Designing a minibinder against TsaE

The surface this binder covers on TsaE, a tRNA threonylcarbamoyladenosine biosynthesis protein from Flavobacteriaceae, consists of an exposed strand with neighboring loops and helices, where hydrophobic side chains lie among acidic ones. The binder is a 77-residue miniprotein. Every structure and binding effect here is inferred by computation, not observed.

Target sequence: MFKYHLSEVKDIAEKLIQKVSSNVLLFDGSMGSGKTTLIKAIVKCLGSEDEVSSPTFSIVNEYQIANGQKVYHFDLYRLESLREALDFGIEDYLSSGSWCLIEWPDILKDYLDTDYDVIELNINEDQSRSLKLKFNQHNNTPNHVL

Starting binder: MADVLAVIRPIEPDLPRFNVFTFIKQGGRRQLYLERADLPPPLDEANAELYEREARRLARRHVGPGVPIRLRVRLVR

Predicted starting complex, target first:
């Protein structure tokens, strides 16, 4: 578990990338918990020079990193069903081997049959964030290592 | 120039409301948007100009003014 202020988010993103066990990361947290800020920091730490400050709201943003690898940032807040995710082809993204960073993942949780990690964010009384990293492996029951 | 693929899918049979998935490639970046549109059911290729006009209107919201759009529309029944 990490505790940090949003000003430290770059350092947290670097540490988190080194500790995750999957390229599919689900981000749990209330609105305003800092999920998007952390995701932007992760995208930069993975080596993307693409602009991540666009004000346009989208379901999927694609970012380029080295050697044909990509980072896909999903925001599923506006989806009403798993069917809509399947309709835009989320299975192709999840099976691509690229990074998948998923906000508002609830519609996927009963569907996912791949390994993934869950990043749980909470806001503390002093405005800091608490981050828990949970591993979800089909054949393992991982301990919390953060 | 923005390359746009609009995929139009029914939400429910016989209702005038459809999901429009707008895939945009612009400046080396790719983004996907979902919007809902009112269109006459069922989808009919004879109404291609209607679908193209609606798809272009929705895509314009994300591409921005003054940028040419190269549009393709795919109807899924």
């Amino acid at each position: 578990m990490f505790k940090y202020h949003l000003s430290e988010v770059k350092d947290i993103a670097e540490k988190l990338i080194q500790k995750v066990s999957s390229n599919v990361l689900l981000f749990d947290g209330s609105m305003g918990s800092g999920k998007t800020t952390l995701i932007k920091a992760i995208v930069k730490c993975l080596g993307s020079e693409d602009e991540v400050s666009s004000p346009t709201f989208s379901i999927v943003n694609e970012y380029q990193i080295a050697n044909g690898q990509k980072v896909y940032h999903f925001d599923l807040y506006r989806l009403e069903s798993l069917r809509e995710a399947l309709d835009f082809g989320i299975e192709d993204y999840l099976s691509s081997g690229s990074w998948c960073l998923i906000e508002w993942p609830d519609i996927l949780k009963d569907y996912l049959d791949t390994d993934y990690d869950v990043i749980e964010l909470n806001i503390n009384e002093d405005q800091s964030r608490s981050l828990k990293l949970k591993f979800n492996q089909h054949n393992n029951t991982p301990n919390h290592v953060l | 120039m923005a390359d746009v693929l609009a995929v139009i899918r029914p939400i429910e049979p016989d209702l005038p409301r459809f999901n429009v998935f707008t895939f945009i490639k612009q400046g080396g970046r790719r983004q996907l948007y979902l919007e809902r549109a009112d269109l006459p059911p069922p989808l009919d290729e004879a109404n291609a100009e209607l679908y193209e006009r609606e798809a272009r209107r929705l895509a314009r919201r994300h591409v921005g003014p003054g940028v040419p759009i190269r549009l393709r529309v795919r109807l899924v029944r």

The binder's third strand pairs with the target's strand, forming backbone hydrogen bonds to target Ile59, Val60 and Glu62. Each step mutates the current lead, the best design so far.

Should we expect Leu32Glu + Tyr33Arg to leave binding intact, or change it? Change it, much for the worse, in the prediction. On the binder's third strand, Leu32 rests against target Val60 and Phe88, and Tyr33 against target Thr56, Phe57 and Ser58. The variant has no reliable bound pose, plausibly because burying charges there is costly.

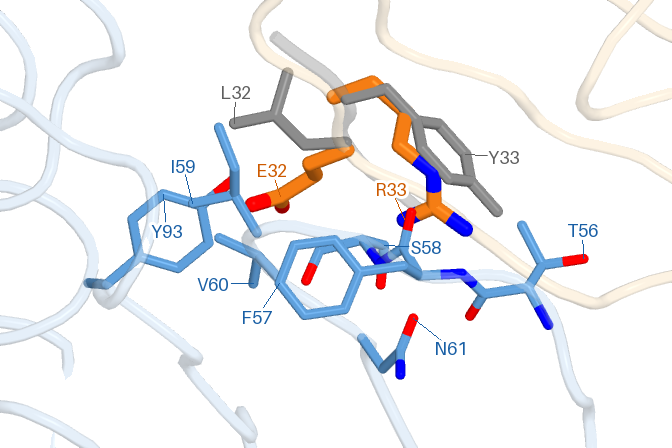
Leu32Glu + Tyr33Arg is laid onto the earlier pose, with old side chains gray, new ones orange and target residues, including Phe57 and Val60, blue. These views use one predicted model apiece and draw its polar contacts as dashes; only those that persist from model to model count as bonds in the text.

Is predicted binding lower or higher after Leu32Ala + Arg36Pro? Far lower, with no convincing complex. Alanine removes most of the leucine's hydrophobic bulk. Proline suits strands poorly and cannot replace the salt bridges from binder Arg36 to target Glu80 and Glu84. Either mutation could be responsible.

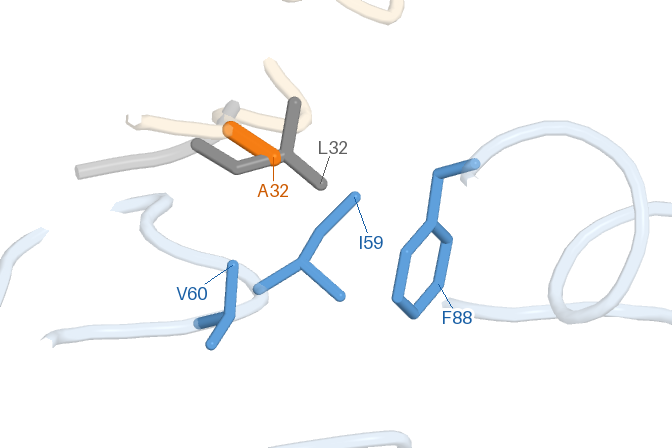
Leu32Ala is shown with target Ile59, Val60 and Phe88.

Would swapping the current lead for Asn19His + Arg30His improve our hit? No, it is a predicted setback. On the binder's second strand, His19 keeps the hydrogen bond to target Glu84. Binder His30 keeps the backbone pairing with target Glu62 and adds a hydrogen bond to target Tyr93. Although binder Tyr33 loses touch with target Thr56, the contacts do not clearly explain the decline.

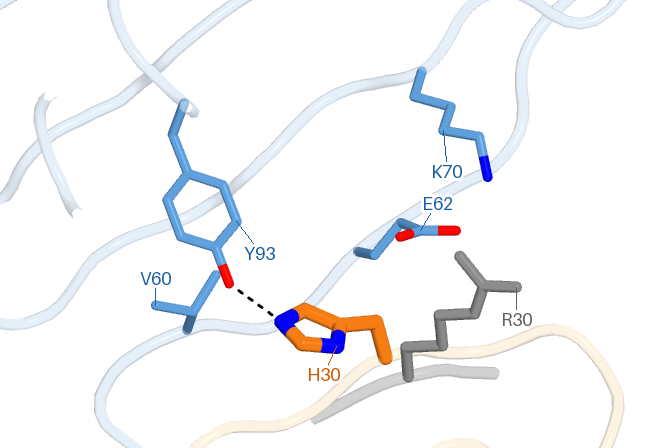
Arg30His is shown with target Glu62, Lys70 and Tyr93.

Is Phe23Glu + Leu32Ala predicted to improve on the current lead? No, it is a long way backward, and no dependable pose emerges. Binder Phe23, on the second strand, only grazes target Phe88 and Tyr93, so losing the snugly packed leucine is the likelier cause, though the pair cannot prove it.

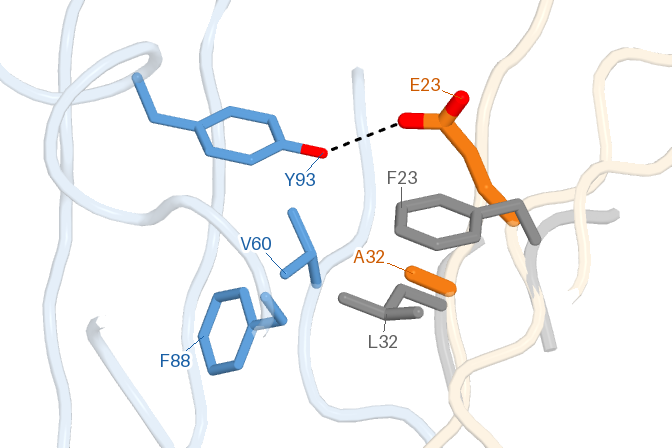
Phe23Glu + Leu32Ala is shown with target Val60, Phe88 and Tyr93.

Would Arg29Met + Leu32Gln hurt how the binder sticks? Yes, it is predicted to hurt badly, leaving its placement uncertain. Methionine cannot reproduce the hydrogen bond from binder Arg29 to the backbone of target Glu51, and glutamine would bring a polar amide to hydrophobic target Val60 and Phe88.

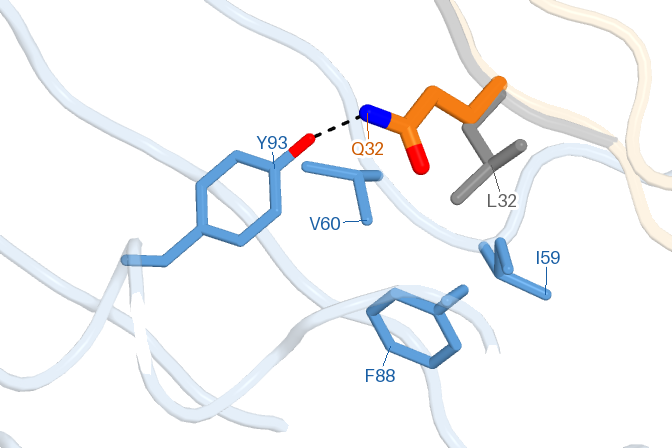
Leu32Gln is shown with target Ile59, Val60 and Phe88.

With Tyr33His + Arg36Tyr, does the binder become less sticky? Yes, far less in the model, which finds no trustworthy pose. Histidine offers a smaller ring to the target loop around Phe57, while tyrosine lacks the positive charge that complements target Glu80 and Glu84.

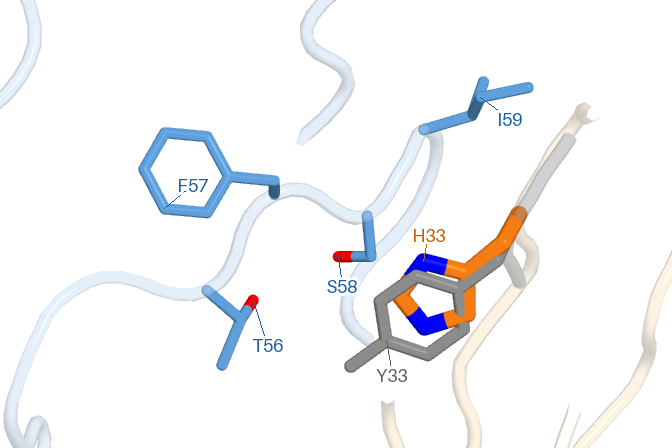
Tyr33His is shown with target Thr56, Phe57 and Ser58.

Should we expect Gln31Tyr + His62Ser to alter binding? No, predicted binding stays about the same. Binder position 31 trades a hydrogen bond to target Asn61 for packing against it, perhaps an even exchange. In the binder's helix, serine gives up only a faint contact with target Thr56. The starting design remains the current lead.

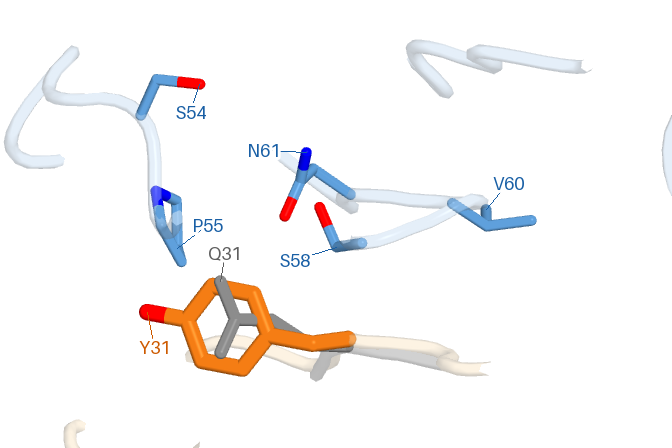
Gln31Tyr is shown with target Ser54, Pro55 and Asn61.

Is modelled binding lower or higher after Arg36Gly? Much lower, with no credible pose. This lone mutation shows that the arginine matters in its own right. Glycine erases the salt bridges to target Glu80 and Glu84, and its flexibility may also loosen the binder's strand.

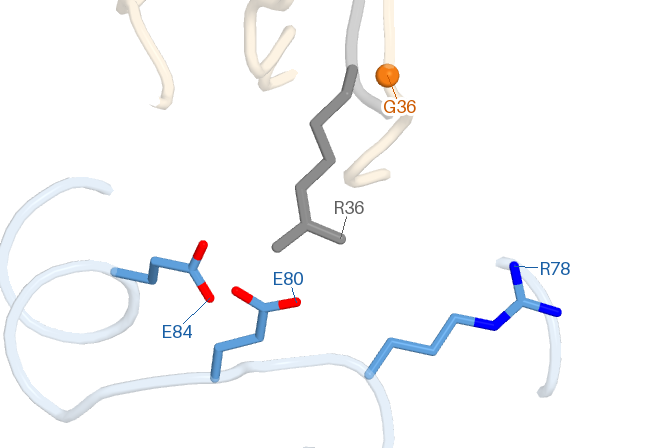
Arg36Gly is shown with target Arg78, Glu80 and Glu84.

Would trading the current lead for Phe21Trp + Phe23Arg give a better binder? Yes, a predicted improvement, and both mutations are carried forward. On the second strand, binder Phe21 touches target Asp87 and Phe88, whereas the larger tryptophan also reaches Leu79 and Glu84. Binder Arg23 replaces a glancing contact with hydrogen bonds to target Tyr93 and the backbone of Phe88. Broader packing, new polar contacts or both may account for the gain.

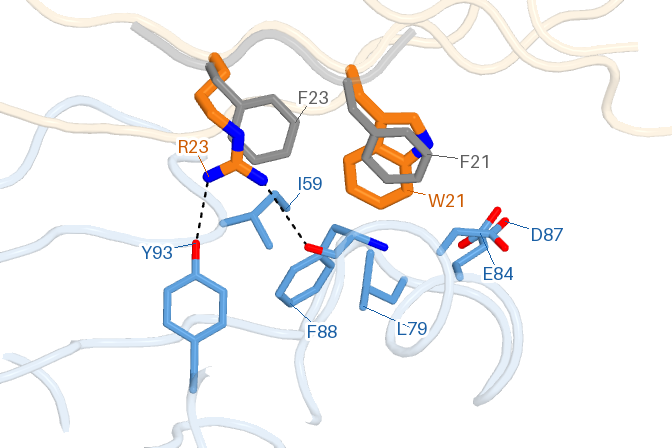
Phe21Trp + Phe23Arg is shown with target Leu79, Glu84, Phe88 and Tyr93.

Is Arg29Val predicted to be an advance on the current lead? Yes, and it is kept. Binder Arg29 by now has no stable partner on the target, and valine merely brushes target Glu62, so contacts explain little. Valine's preference for strands may help steady the binder's pairing edge.

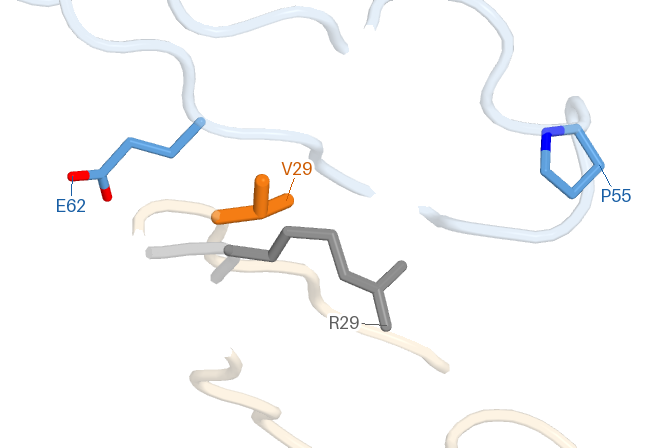
Arg29Val is shown with target Pro55 and Glu62.

Would Tyr33His alone hurt the binder's grip? No, it is expected to have no real effect, and the current lead keeps tyrosine. Histidine holds on to target Ser58 while losing Phe57. This tolerance suggests that Arg36Tyr is the damaging half of the earlier pair, although the surrounding design now differs.

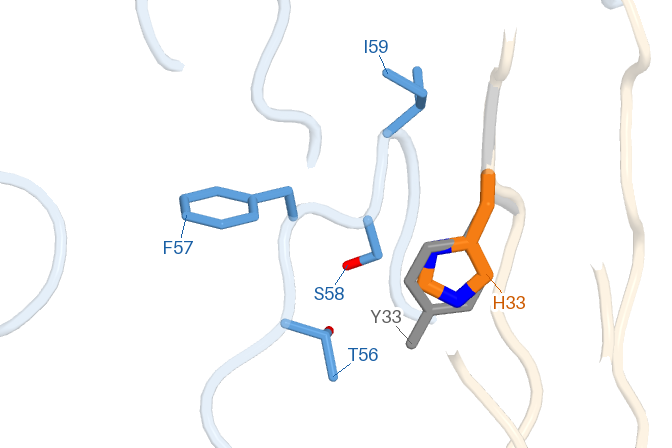
Tyr33His is shown with target Phe57, Ser58 and Ile59.

With Asn19Tyr + Val29Ile, does the binder become less sticky? Yes, it is predicted to be far less so. Binder Tyr19 still hydrogen-bonds to target Glu84 and now leans on it, while binder Ile29 meets target Tyr63. Binder Trp21, however, loses target Leu79. The bulky tyrosine may disturb its strand neighbor, but the contacts hardly explain so large a drop.

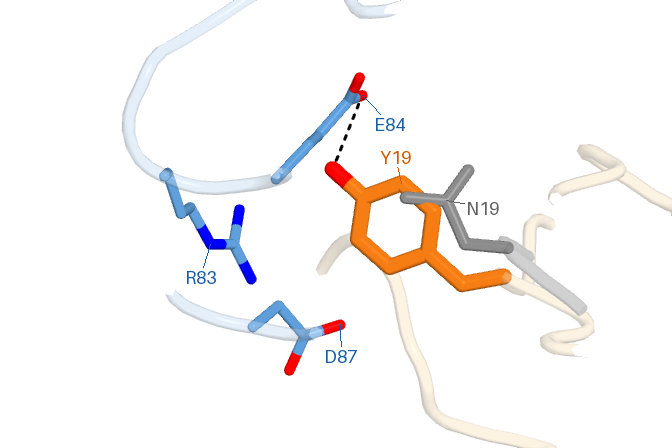
Asn19Tyr is shown with target Arg83, Glu84 and Asp87.

Should we expect Trp21Ile + Tyr33Gln to preserve binding, or change it? Change it, with a large predicted loss and no settled pose. Two binder rings disappear together, one lying against target Leu79, Glu84 and Phe88, the other against target Phe57 and Ser58. The smaller replacements probably cannot cover the same surface.

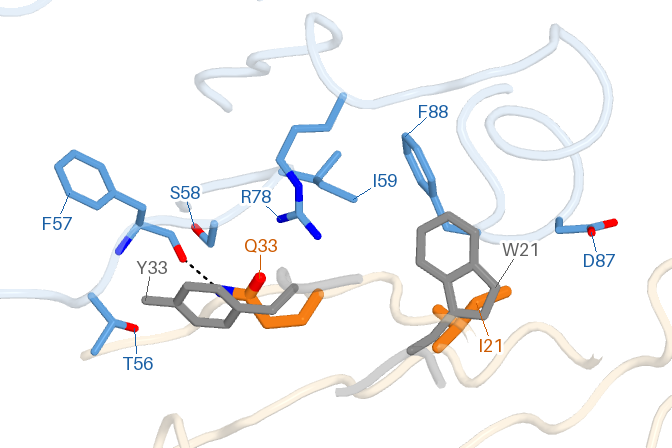
Trp21Ile + Tyr33Gln is shown with target Phe57, Ser58, Asp87 and Phe88.

Is computed binding lower or higher after Leu32Met? Far lower, and the binder can no longer be placed reliably. Binder Leu32 nestles against target Ile59, Val60 and Phe88 just where the backbones pair. Since methionine is also hydrophobic, the site appears to need leucine's branched shape, which fits the losses in variants carrying alanine, glutamine or glutamate there.

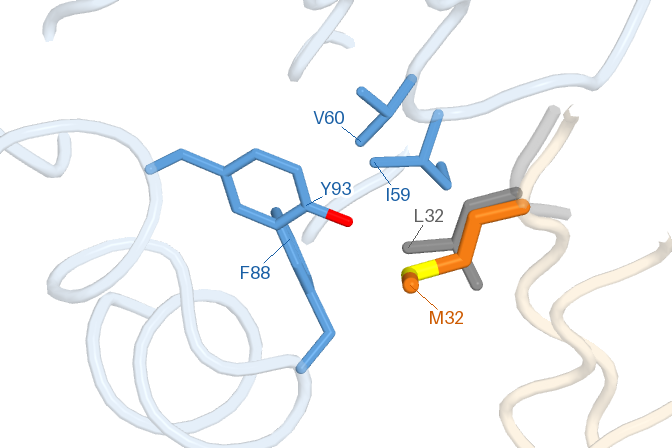
Leu32Met is shown with target Ile59, Val60 and Phe88.

Would replacing the current lead with Leu15Glu + Gly28Asn improve our hit? Yes, predicted binding improves, and both loop mutations are kept. Binder position 15 has no lasting target contact before or after. Binder Asn28 skims target Asp50 and Glu62, as glycine does, and also Gln64. Elsewhere, binder Arg17 gains a salt bridge to target Glu80, so the benefit may be indirect.

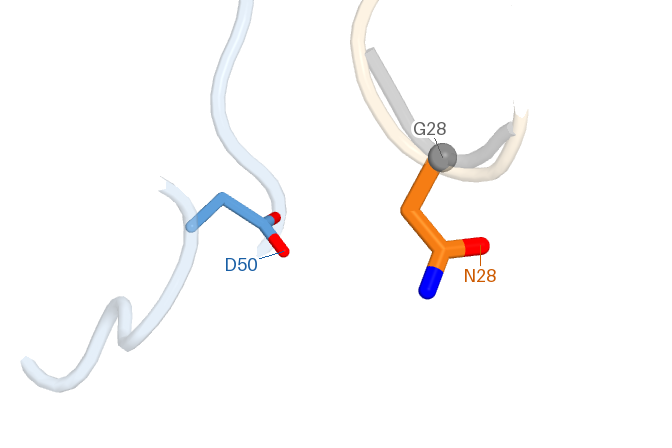
Gly28Asn is shown with target Asp50.

Is Arg9His + Asn28Gly predicted to surpass the current lead? No, it moves backward. On the binder's first strand, histidine still touches target Asp87 but, being mostly uncharged, loses arginine's salt bridge to it. Binder Gly28 drops the light contacts of asparagine, and the bridge from binder Arg17 to target Glu80 also vanishes. Either mutation may contribute.

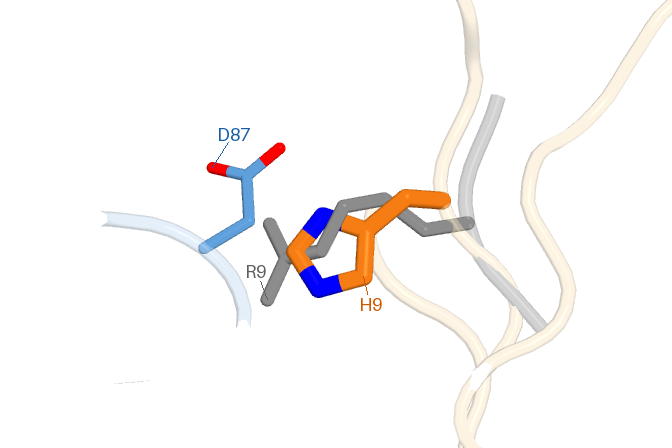
Arg9His is shown with target Asp87.

The best design overall carries Leu15Glu + Phe21Trp + Phe23Arg + Gly28Asn + Arg29Val and is predicted to bind far better than the start, with a confidently modelled interface.

Final binder: MADVLAVIRPIEPDEPRFNVWTRIKQGNVRQLYLERADLPPPLDEANAELYEREARRLARRHVGPGVPIRLRVRLVR

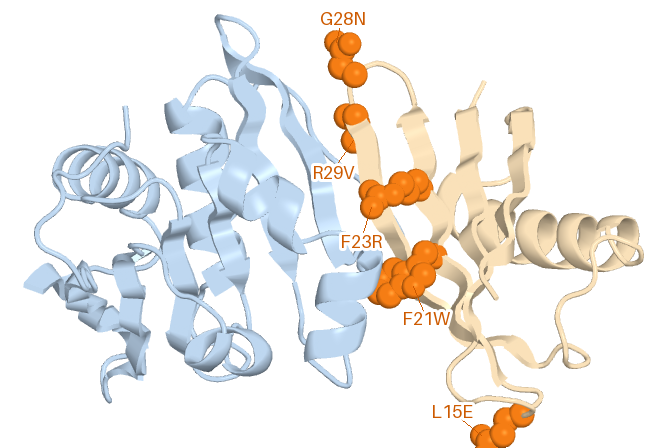
The whole final complex shows the target in pale blue and the binder in pale orange, with side chains that differ from the start as orange spheres.

For this target, the predictions favor a binder strand paired with target Ile59, Val60 and Glu62, with leucine at binder position 32 against the hydrophobic patch that includes target Phe88. They favor positive charge facing target Glu80, Glu84 and Asp87, most clearly from binder Arg36 and probably from Arg9 and Arg17. Within the binder, they also prefer Trp21 together with Arg23, valine at 29, and Glu15 together with Asn28, while positions 31 and 33 allow some variation. They argue against replacing Leu32, even conservatively, or removing Arg36. More tentatively, because the evidence comes from paired mutations, they discourage shrinking Trp21 or putting a ring in place of the small, polar Asn19.